Antibody Fv mutations against a MoaD/ThiS family protein

The target is a MoaD/ThiS family protein from Euryarchaeota: MLSQFFHLSEEDKIKIKVKLSAYYREIVGKKELNMELKEKITVNELMKMLVAEYPKLSEFTDYTMILLNHVYSDGTELIEDGDEIALFPPLDGG

The starting Fv, with its heavy chain (HC) and light chain (LC) each numbered sequentially: VH: QVQLVQSGAEVKKPGSSVKVSCKASGYTSTYDFINWVRQAPGQGLEWMGEILPVEDLDYYNEKFKAKATITADKSTSTAYMELSSLRSEDTAVYYCARSNALDPSDGIYWGQGTTVTVSS VL: DIQMTQSPSSLSASVGDRVTITCRASQDVKNRVNWYQQKPGKAPKLLIYYANNLQSGVPSRFSGSGSGTDFTFTISSLQPEDIATYFCQQLRYTPYTFGGGTKVEIK

Structure prediction before any mutation:
Amino acid sequence: MLSQFFHLSEEDKIKIKVKLSAYYREIVGKKELNMELKEKITVNELMKMLVAEYPKLSEFTDYTMILLNHVYSDGTELIEDGDEIALFPPLDGG
Amino acid sequence: QVQLVQSGAEVKKPGSSVKVSCKASGYTSTYDFINWVRQAPGQGLEWMGEILPVEDLDYYNEKFKAKATITADKSTSTAYMELSSLRSEDTAVYYCARSNALDPSDGIYWGQGTTVTVSS
Amino acid sequence: DIQMTQSPSSLSASVGDRVTITCRASQDVKNRVNWYQQKPGKAPKLLIYYANNLQSGVPSRFSGSGSGTDFTFTISSLQPEDIATYFCQQLRYTPYTFGGGTKVEIK
């Protein structure tokens, strides 16, 4: 019973910043999100979490440009504590 | 073959502000970051922040977030950095530098630097 | 902030010598390290990007290696025009910190 409470330690959380541009800002209503993740996930898996929170994003996920730490990402990288992610439409915006 | 040209040297009094410009020309990419880096006299380099003008995304070194405001004007291909409440320790050369977020092999190109001198 | 510990802070070598400069990151920065040359009164110039990639137009006597936390920059045969200060920079996590620099002189 006490061991279950220790599984909720802050040490296992991954803190990230997600910056949003163009119509993604309209859908989410913010320029950026500060998120905590319970476990290591890929950027593609993060996109699924965001769609679950903001369903309107589902129309655009196949077209999203991802920058991971300010460089293009195909979404397969594991997210690490302190990572900065930017999400926006491809070239010429949409 | 990107060229960055910065505004000229400035001599300012403590408490005033200054706005440094950085105009890009030549072959630019849609996803170019413009970085700002300072170098105090006889010192090393400090990254201050950057902007991705196409998406109006900026990132700051927290050390400079209260001092510097980074903006851009896409129509003129010009980035700006404004320094507020100038103090003598803000005396430095301020560089802009361009990187391509989509292609690191495209190189990093630096402006010539803008000397800001703060003295009473 | 990631600390980039660059060594040595200065060195003096003869023309033709092999010169080695190191940077150690306080945490894993993958291959996200650049190396720059700066001559007095001039802007830095990119020589090596992402640890080991020679920038176009840069002489092949310059090279870089390493990953994770330990990075090395090498001039295989020092030339008179290589007198400069050299900096590393990590580009994995903001703020994108620079090493303290290495001033290279000719004996």

Every structure and binding effect described here is a computer prediction, not a measurement.

Q: With the starting Fv as the template, what does LC R92M do?

A: The predicted effect is neutral, and the template stays as it is. LC R92 forms salt bridges with target E80 and D83, whereas methionine only grazes target N69 and D83. The bridges seem to contribute little overall, as is common for charge pairs that compete with water.

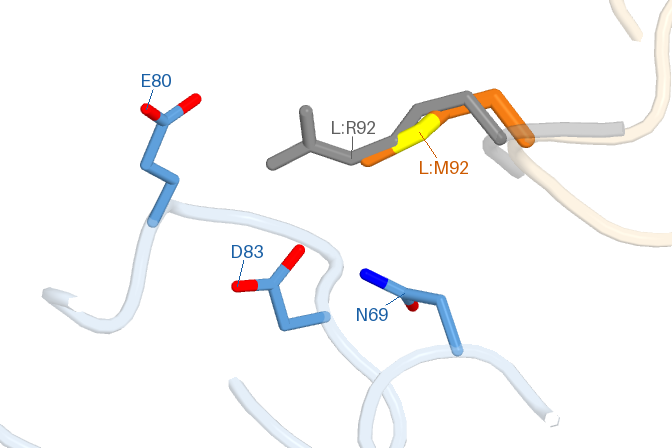
LC R92M beside target N69, E80 and D83, with the old side chain in gray, the new one in orange and target residues in blue. Dashes in these pictures mark polar contacts in a single prediction; the text follows the consensus of the predictions, so the two can differ.

Q: How does a design with HC D58Y fare?

A: Its predicted effect is negative, so the mutation is dropped. Either residue hydrogen-bonds through its backbone to target K19. Nearby, however, HC D56 loses its backbone hydrogen bond to target R25, while HC L102 gains contact with target M65. The bulkier, uncharged tyrosine may disturb how this part of CDR-H2 lies against the target's basic residues.

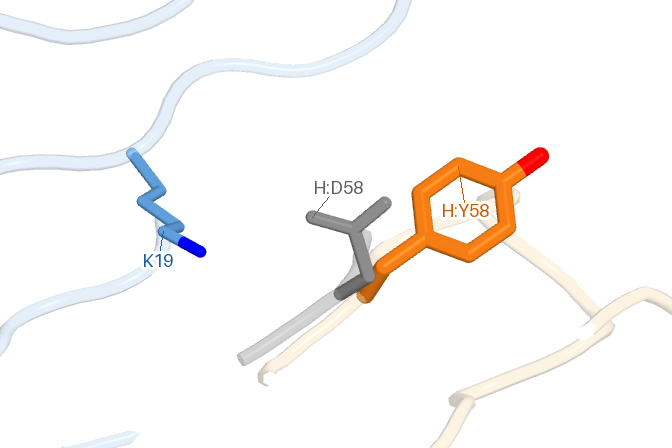
HC D58Y shown with target K19.

Q: What happens with HC F33R?

A: The predicted effect is strongly negative, and the template is unchanged. In CDR-H1, HC F33 rests against target L67 and H70. With arginine there is no reliable model of the complex, so no new contacts can be read. A flexible, charged chain is probably a poor substitute for a flat ring beside leucine and histidine.

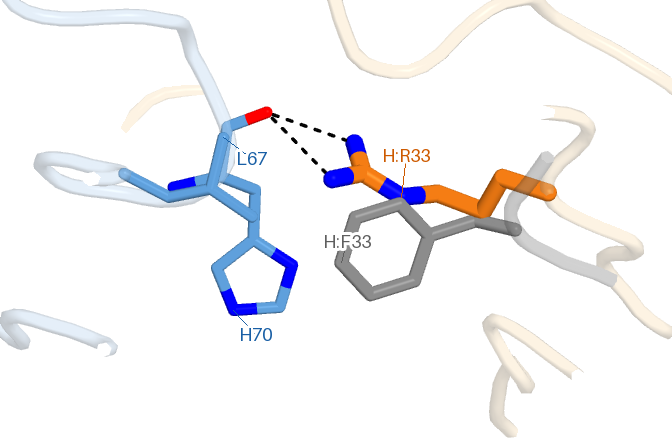
HC F33R shown with target L67 and H70.

Q: What does HC E50S change?

A: The prediction shows essentially no effect, and the template keeps HC E50. Serine hydrogen-bonds to target H70, as glutamate does, which suggests that this contact needs no negative charge. Additions elsewhere, including a salt bridge from HC E62 to target K17, bring no net benefit.

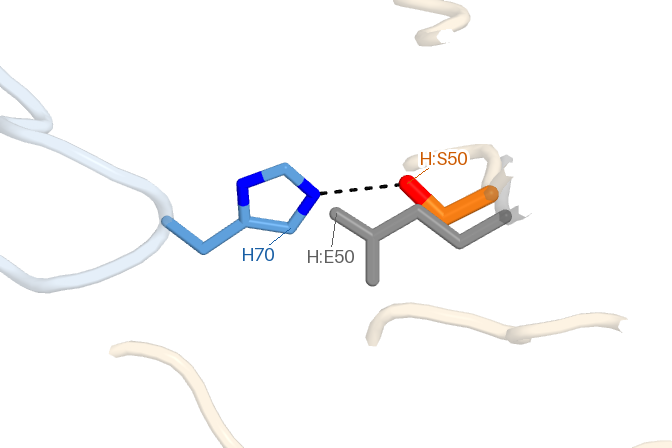
HC E50S next to target H70.

Q: How does HC Y31N compare with the template?

A: This design has a large negative predicted effect and is set aside. HC Y31, in CDR-H1, lies on a hydrophobic patch made of target M65, F88 and L91. With asparagine, the Fv cannot be placed on the target with confidence. A short polar amide is likely unable to cover the patch as the ring does.

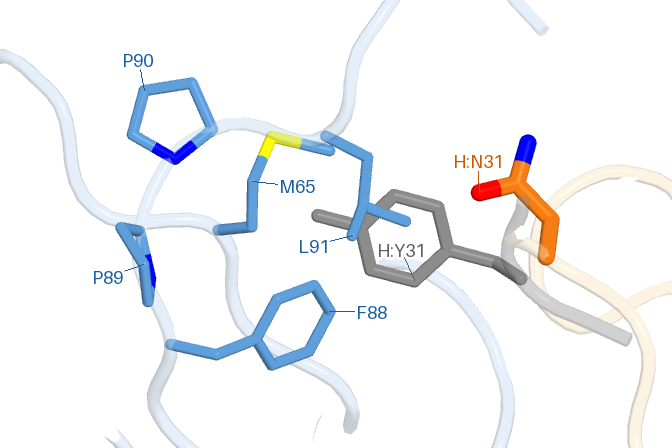
HC Y31N among target M65, F88, P89, P90 and L91.

Q: What follows from HC F33V?

A: A strongly negative effect is predicted, so HC F33 stays. The ring that meets target L67 and H70 is gone, and the bound arrangement becomes uncertain. Since valine is nonpolar and fares poorly just as arginine does, hydrophobicity alone appears insufficient. The position probably needs the reach and flat face of an aromatic ring.

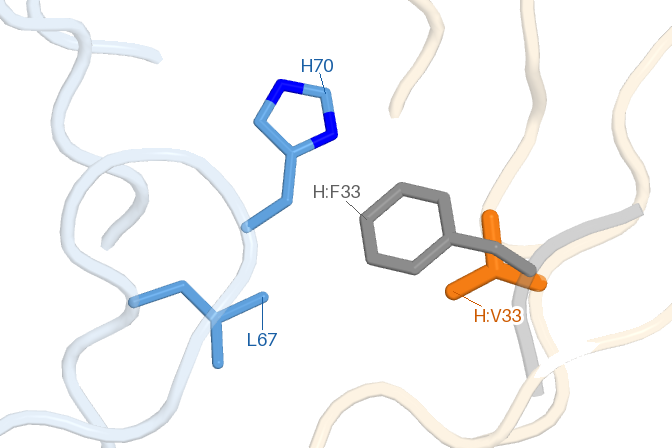
HC F33V beside target L67 and H70.

Q: What is the effect of HC E55A?

A: The predicted effect is positive, and this design becomes the template. In CDR-H2, HC E55 touches target S21 and F88 and hydrogen-bonds to S21 through both side chain and backbone. Alanine keeps the backbone bond and the F88 contact. Its neighbour HC D56 gains a salt bridge with target R25, although HC T30 and Y31 lose their packing against target L91. A plausible reason for the gain is that alanine avoids holding a charge next to a hydrophobic ring.

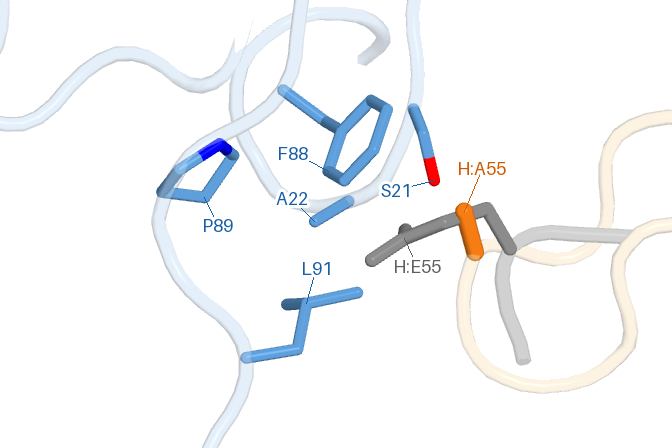
HC E55A with target S21, A22, F88, P89 and L91.

Q: What do HC A55K/LC R92P do together?

A: Their predicted effect is strongly negative, and neither is kept. In the template, HC A55 contacts target S21 and F88, and LC R92 pairs with target E80 and D83. The new design yields no trustworthy complex. Lysine may put an unwelcome charge beside target F88, and proline may distort CDR-L3, but their shares of the loss cannot be separated.

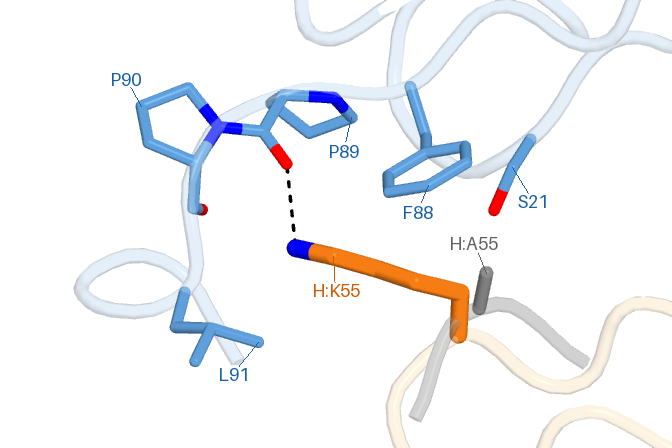
HC A55K with target S21, F88, P89, P90 and L91.

Q: How does HC Y31W fare?

A: It has a negative predicted effect, so tyrosine stays. In the current template, HC Y31 sits against target M65 and F88 and hydrogen-bonds to the backbone of target L91. Tryptophan touches target M65, L67 and L91, giving up both that bond and F88, and HC P104 parts from target V71. The larger ring apparently fits less well and lacks tyrosine's hydroxyl.

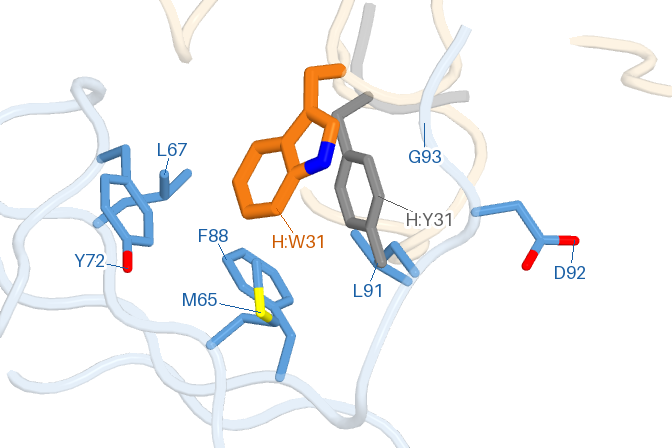
HC Y31W with nearby target residues including M65, L67, F88 and L91.

Q: What does HC L57I do?

A: The effect is predicted to be positive, making this design the new template. HC L57, in CDR-H2, contacts target S21 and F88. Isoleucine holds on to both and also reaches target K19. The two side chains are equal in size, so the gain likely comes from shape, with a branch nearer the backbone fitting this surface more closely.

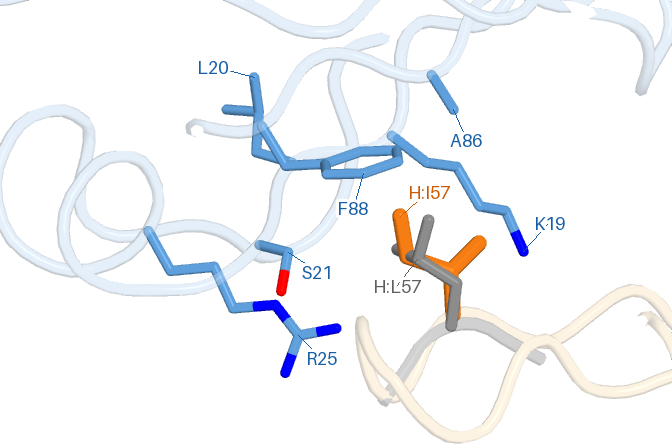
HC L57I among target K19, L20, S21, R25, A86 and F88.

Q: What happens with LC R32L?

A: The predicted effect is negative, and the mutation is discarded. In CDR-L1, LC R32 hydrogen-bonds to the backbone of target N69, whereas leucine finds no lasting contact. LC R92 also loses its salt bridge to target D83, and HC I57 shifts from target F88 to L20. A long hydrogen-bond donor here may help keep the whole Fv seated.

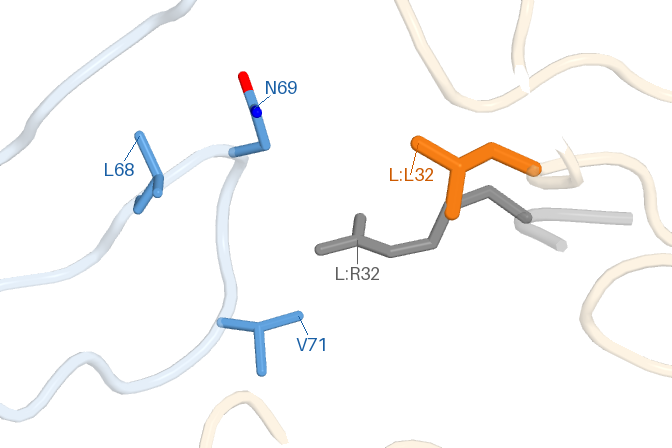
LC R32L beside target L68, N69 and V71.

Q: How does HC F33Y/LC Y96F compare with the template?

A: A positive effect is predicted, and both mutations enter the template. HC Y33 keeps its ring against target H70 and adds a hydrogen bond to that residue's backbone, while losing contact with target L67. LC F96 also stays against H70, without the hydrogen bond that LC Y96 makes. Nearby, LC Y93 gains contact with target N69 and D83, including a hydrogen bond to D83, as LC R92 loses its bridge to D83. A hydroxyl in effect moves from one ring to the other, perhaps to a better partner, but neither mutation is tested alone.

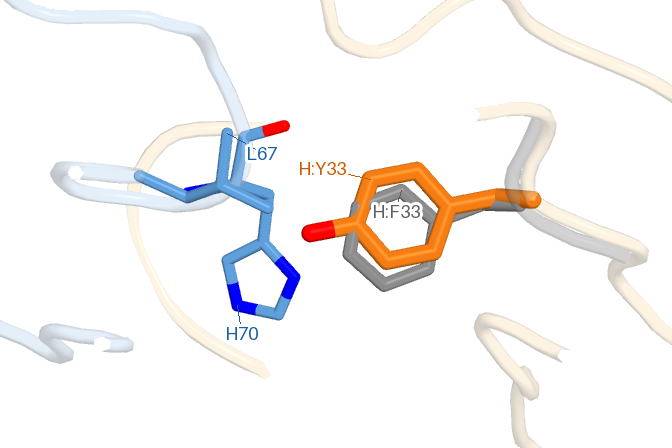
HC F33Y with target L67 and H70.

Q: What is the effect of HC Y31P?

A: It is negative in the prediction, and the template retains HC Y31. Proline touches target F88 and L91 but lacks tyrosine's contact with target M65 and its hydrogen bond to the L91 backbone. Despite some new nonpolar contacts elsewhere, the hydrogen bonds from HC Y33 to target H70 and from HC A55 to target S21 disappear. Proline may therefore shift the neighbouring residues as well as covering the patch differently.

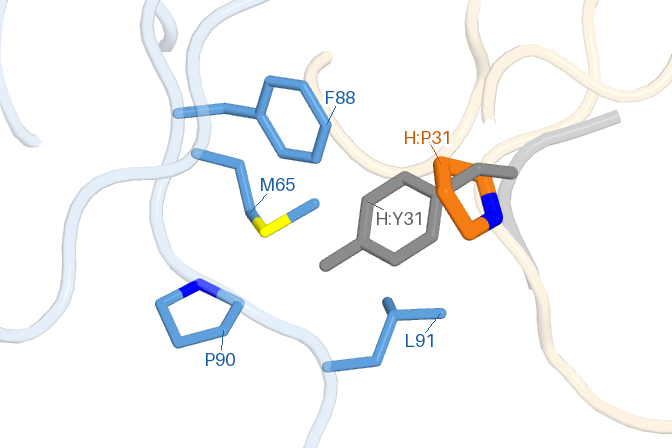
HC Y31P among target M65, F88, P90 and L91.

Q: What does LC Y50N change?

A: No appreciable effect is predicted, so the template stands. LC Y50, in CDR-L2, only brushes target V71, and asparagine makes no persistent contact. The salt bridge from LC R92 to target D83 returns without evident benefit. LC position 50 seems peripheral to the interface.

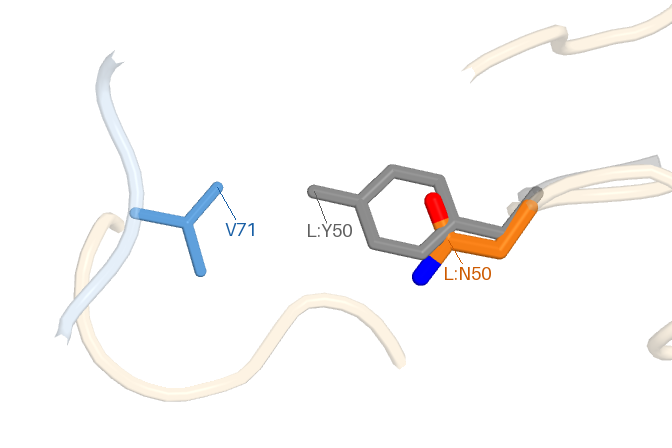
LC Y50N next to target V71.

Q: How does a design with HC L52V fare?

A: The predicted effect is negative, and leucine is kept. Both residues touch target F88 from CDR-H2, so that contact alone does not explain the result. With valine, HC V54 leaves target L91, HC A101 leaves target L67, and HC A55 loses its backbone bond to target S21. New contacts appear, such as HC Y33 with target F88, suggesting that the loops settle less favorably around the shorter side chain.

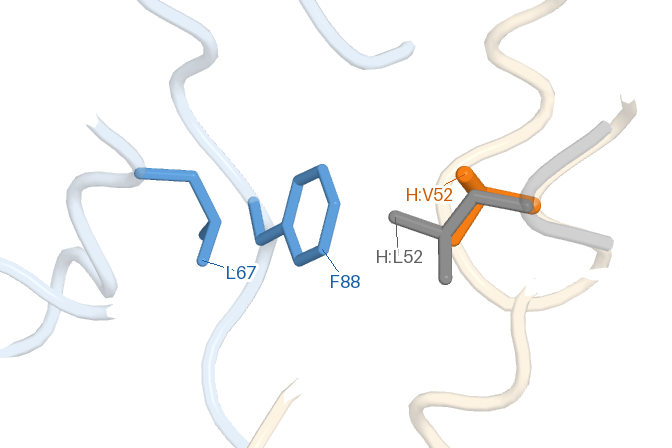
HC L52V with target L67 and F88.

The best design overall carries HC F33Y/E55A/L57I and LC Y96F. Together they have a large positive predicted effect relative to the starting Fv, and the interface is modelled with confidence.

Its sequence: VH: QVQLVQSGAEVKKPGSSVKVSCKASGYTSTYDYINWVRQAPGQGLEWMGEILPVADIDYYNEKFKAKATITADKSTSTAYMELSSLRSEDTAVYYCARSNALDPSDGIYWGQGTTVTVSS VL: DIQMTQSPSSLSASVGDRVTITCRASQDVKNRVNWYQQKPGKAPKLLIYYANNLQSGVPSRFSGSGSGTDFTFTISSLQPEDIATYFCQQLRYTPFTFGGGTKVEIK

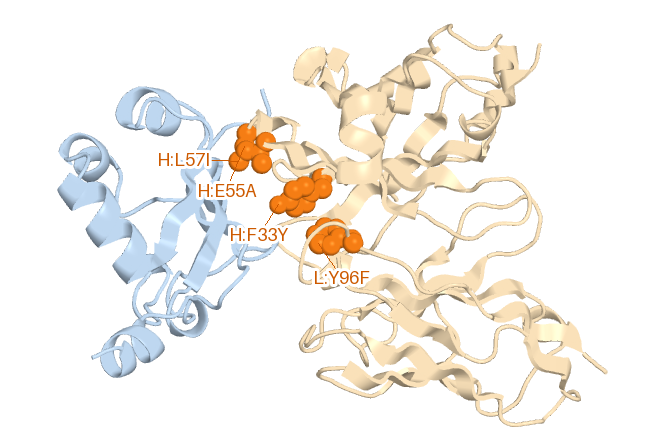
The whole final complex, with the target in pale blue, the Fv in pale orange and the side chains that differ from the start as orange spheres.

Against this target, the predictions favor a close fit over the hydrophobic patch of target M65, F88 and L91. That means tyrosine at HC 31, leucine at HC 52, a small uncharged residue such as alanine at HC 55, and isoleucine at HC 57, with the CDR-H2 backbone bonded to target K19, S21 and R25. Around target H70 they favor aromatic rings, best as the pair HC Y33 and LC F96. They also favor keeping HC D58 and the LC R32 that reaches the backbone of target N69.

The predictions tolerate HC E50S, LC Y50N and LC R92M, each tried singly. They weigh most heavily against losing the ring at HC 33, placing a small polar residue at HC 31, and combining HC A55K/LC R92P. Even conservative mutations such as HC Y31W and HC L52V are predicted to weaken binding, so near target F88 a hydrophobic side chain appears to need the matching shape as well.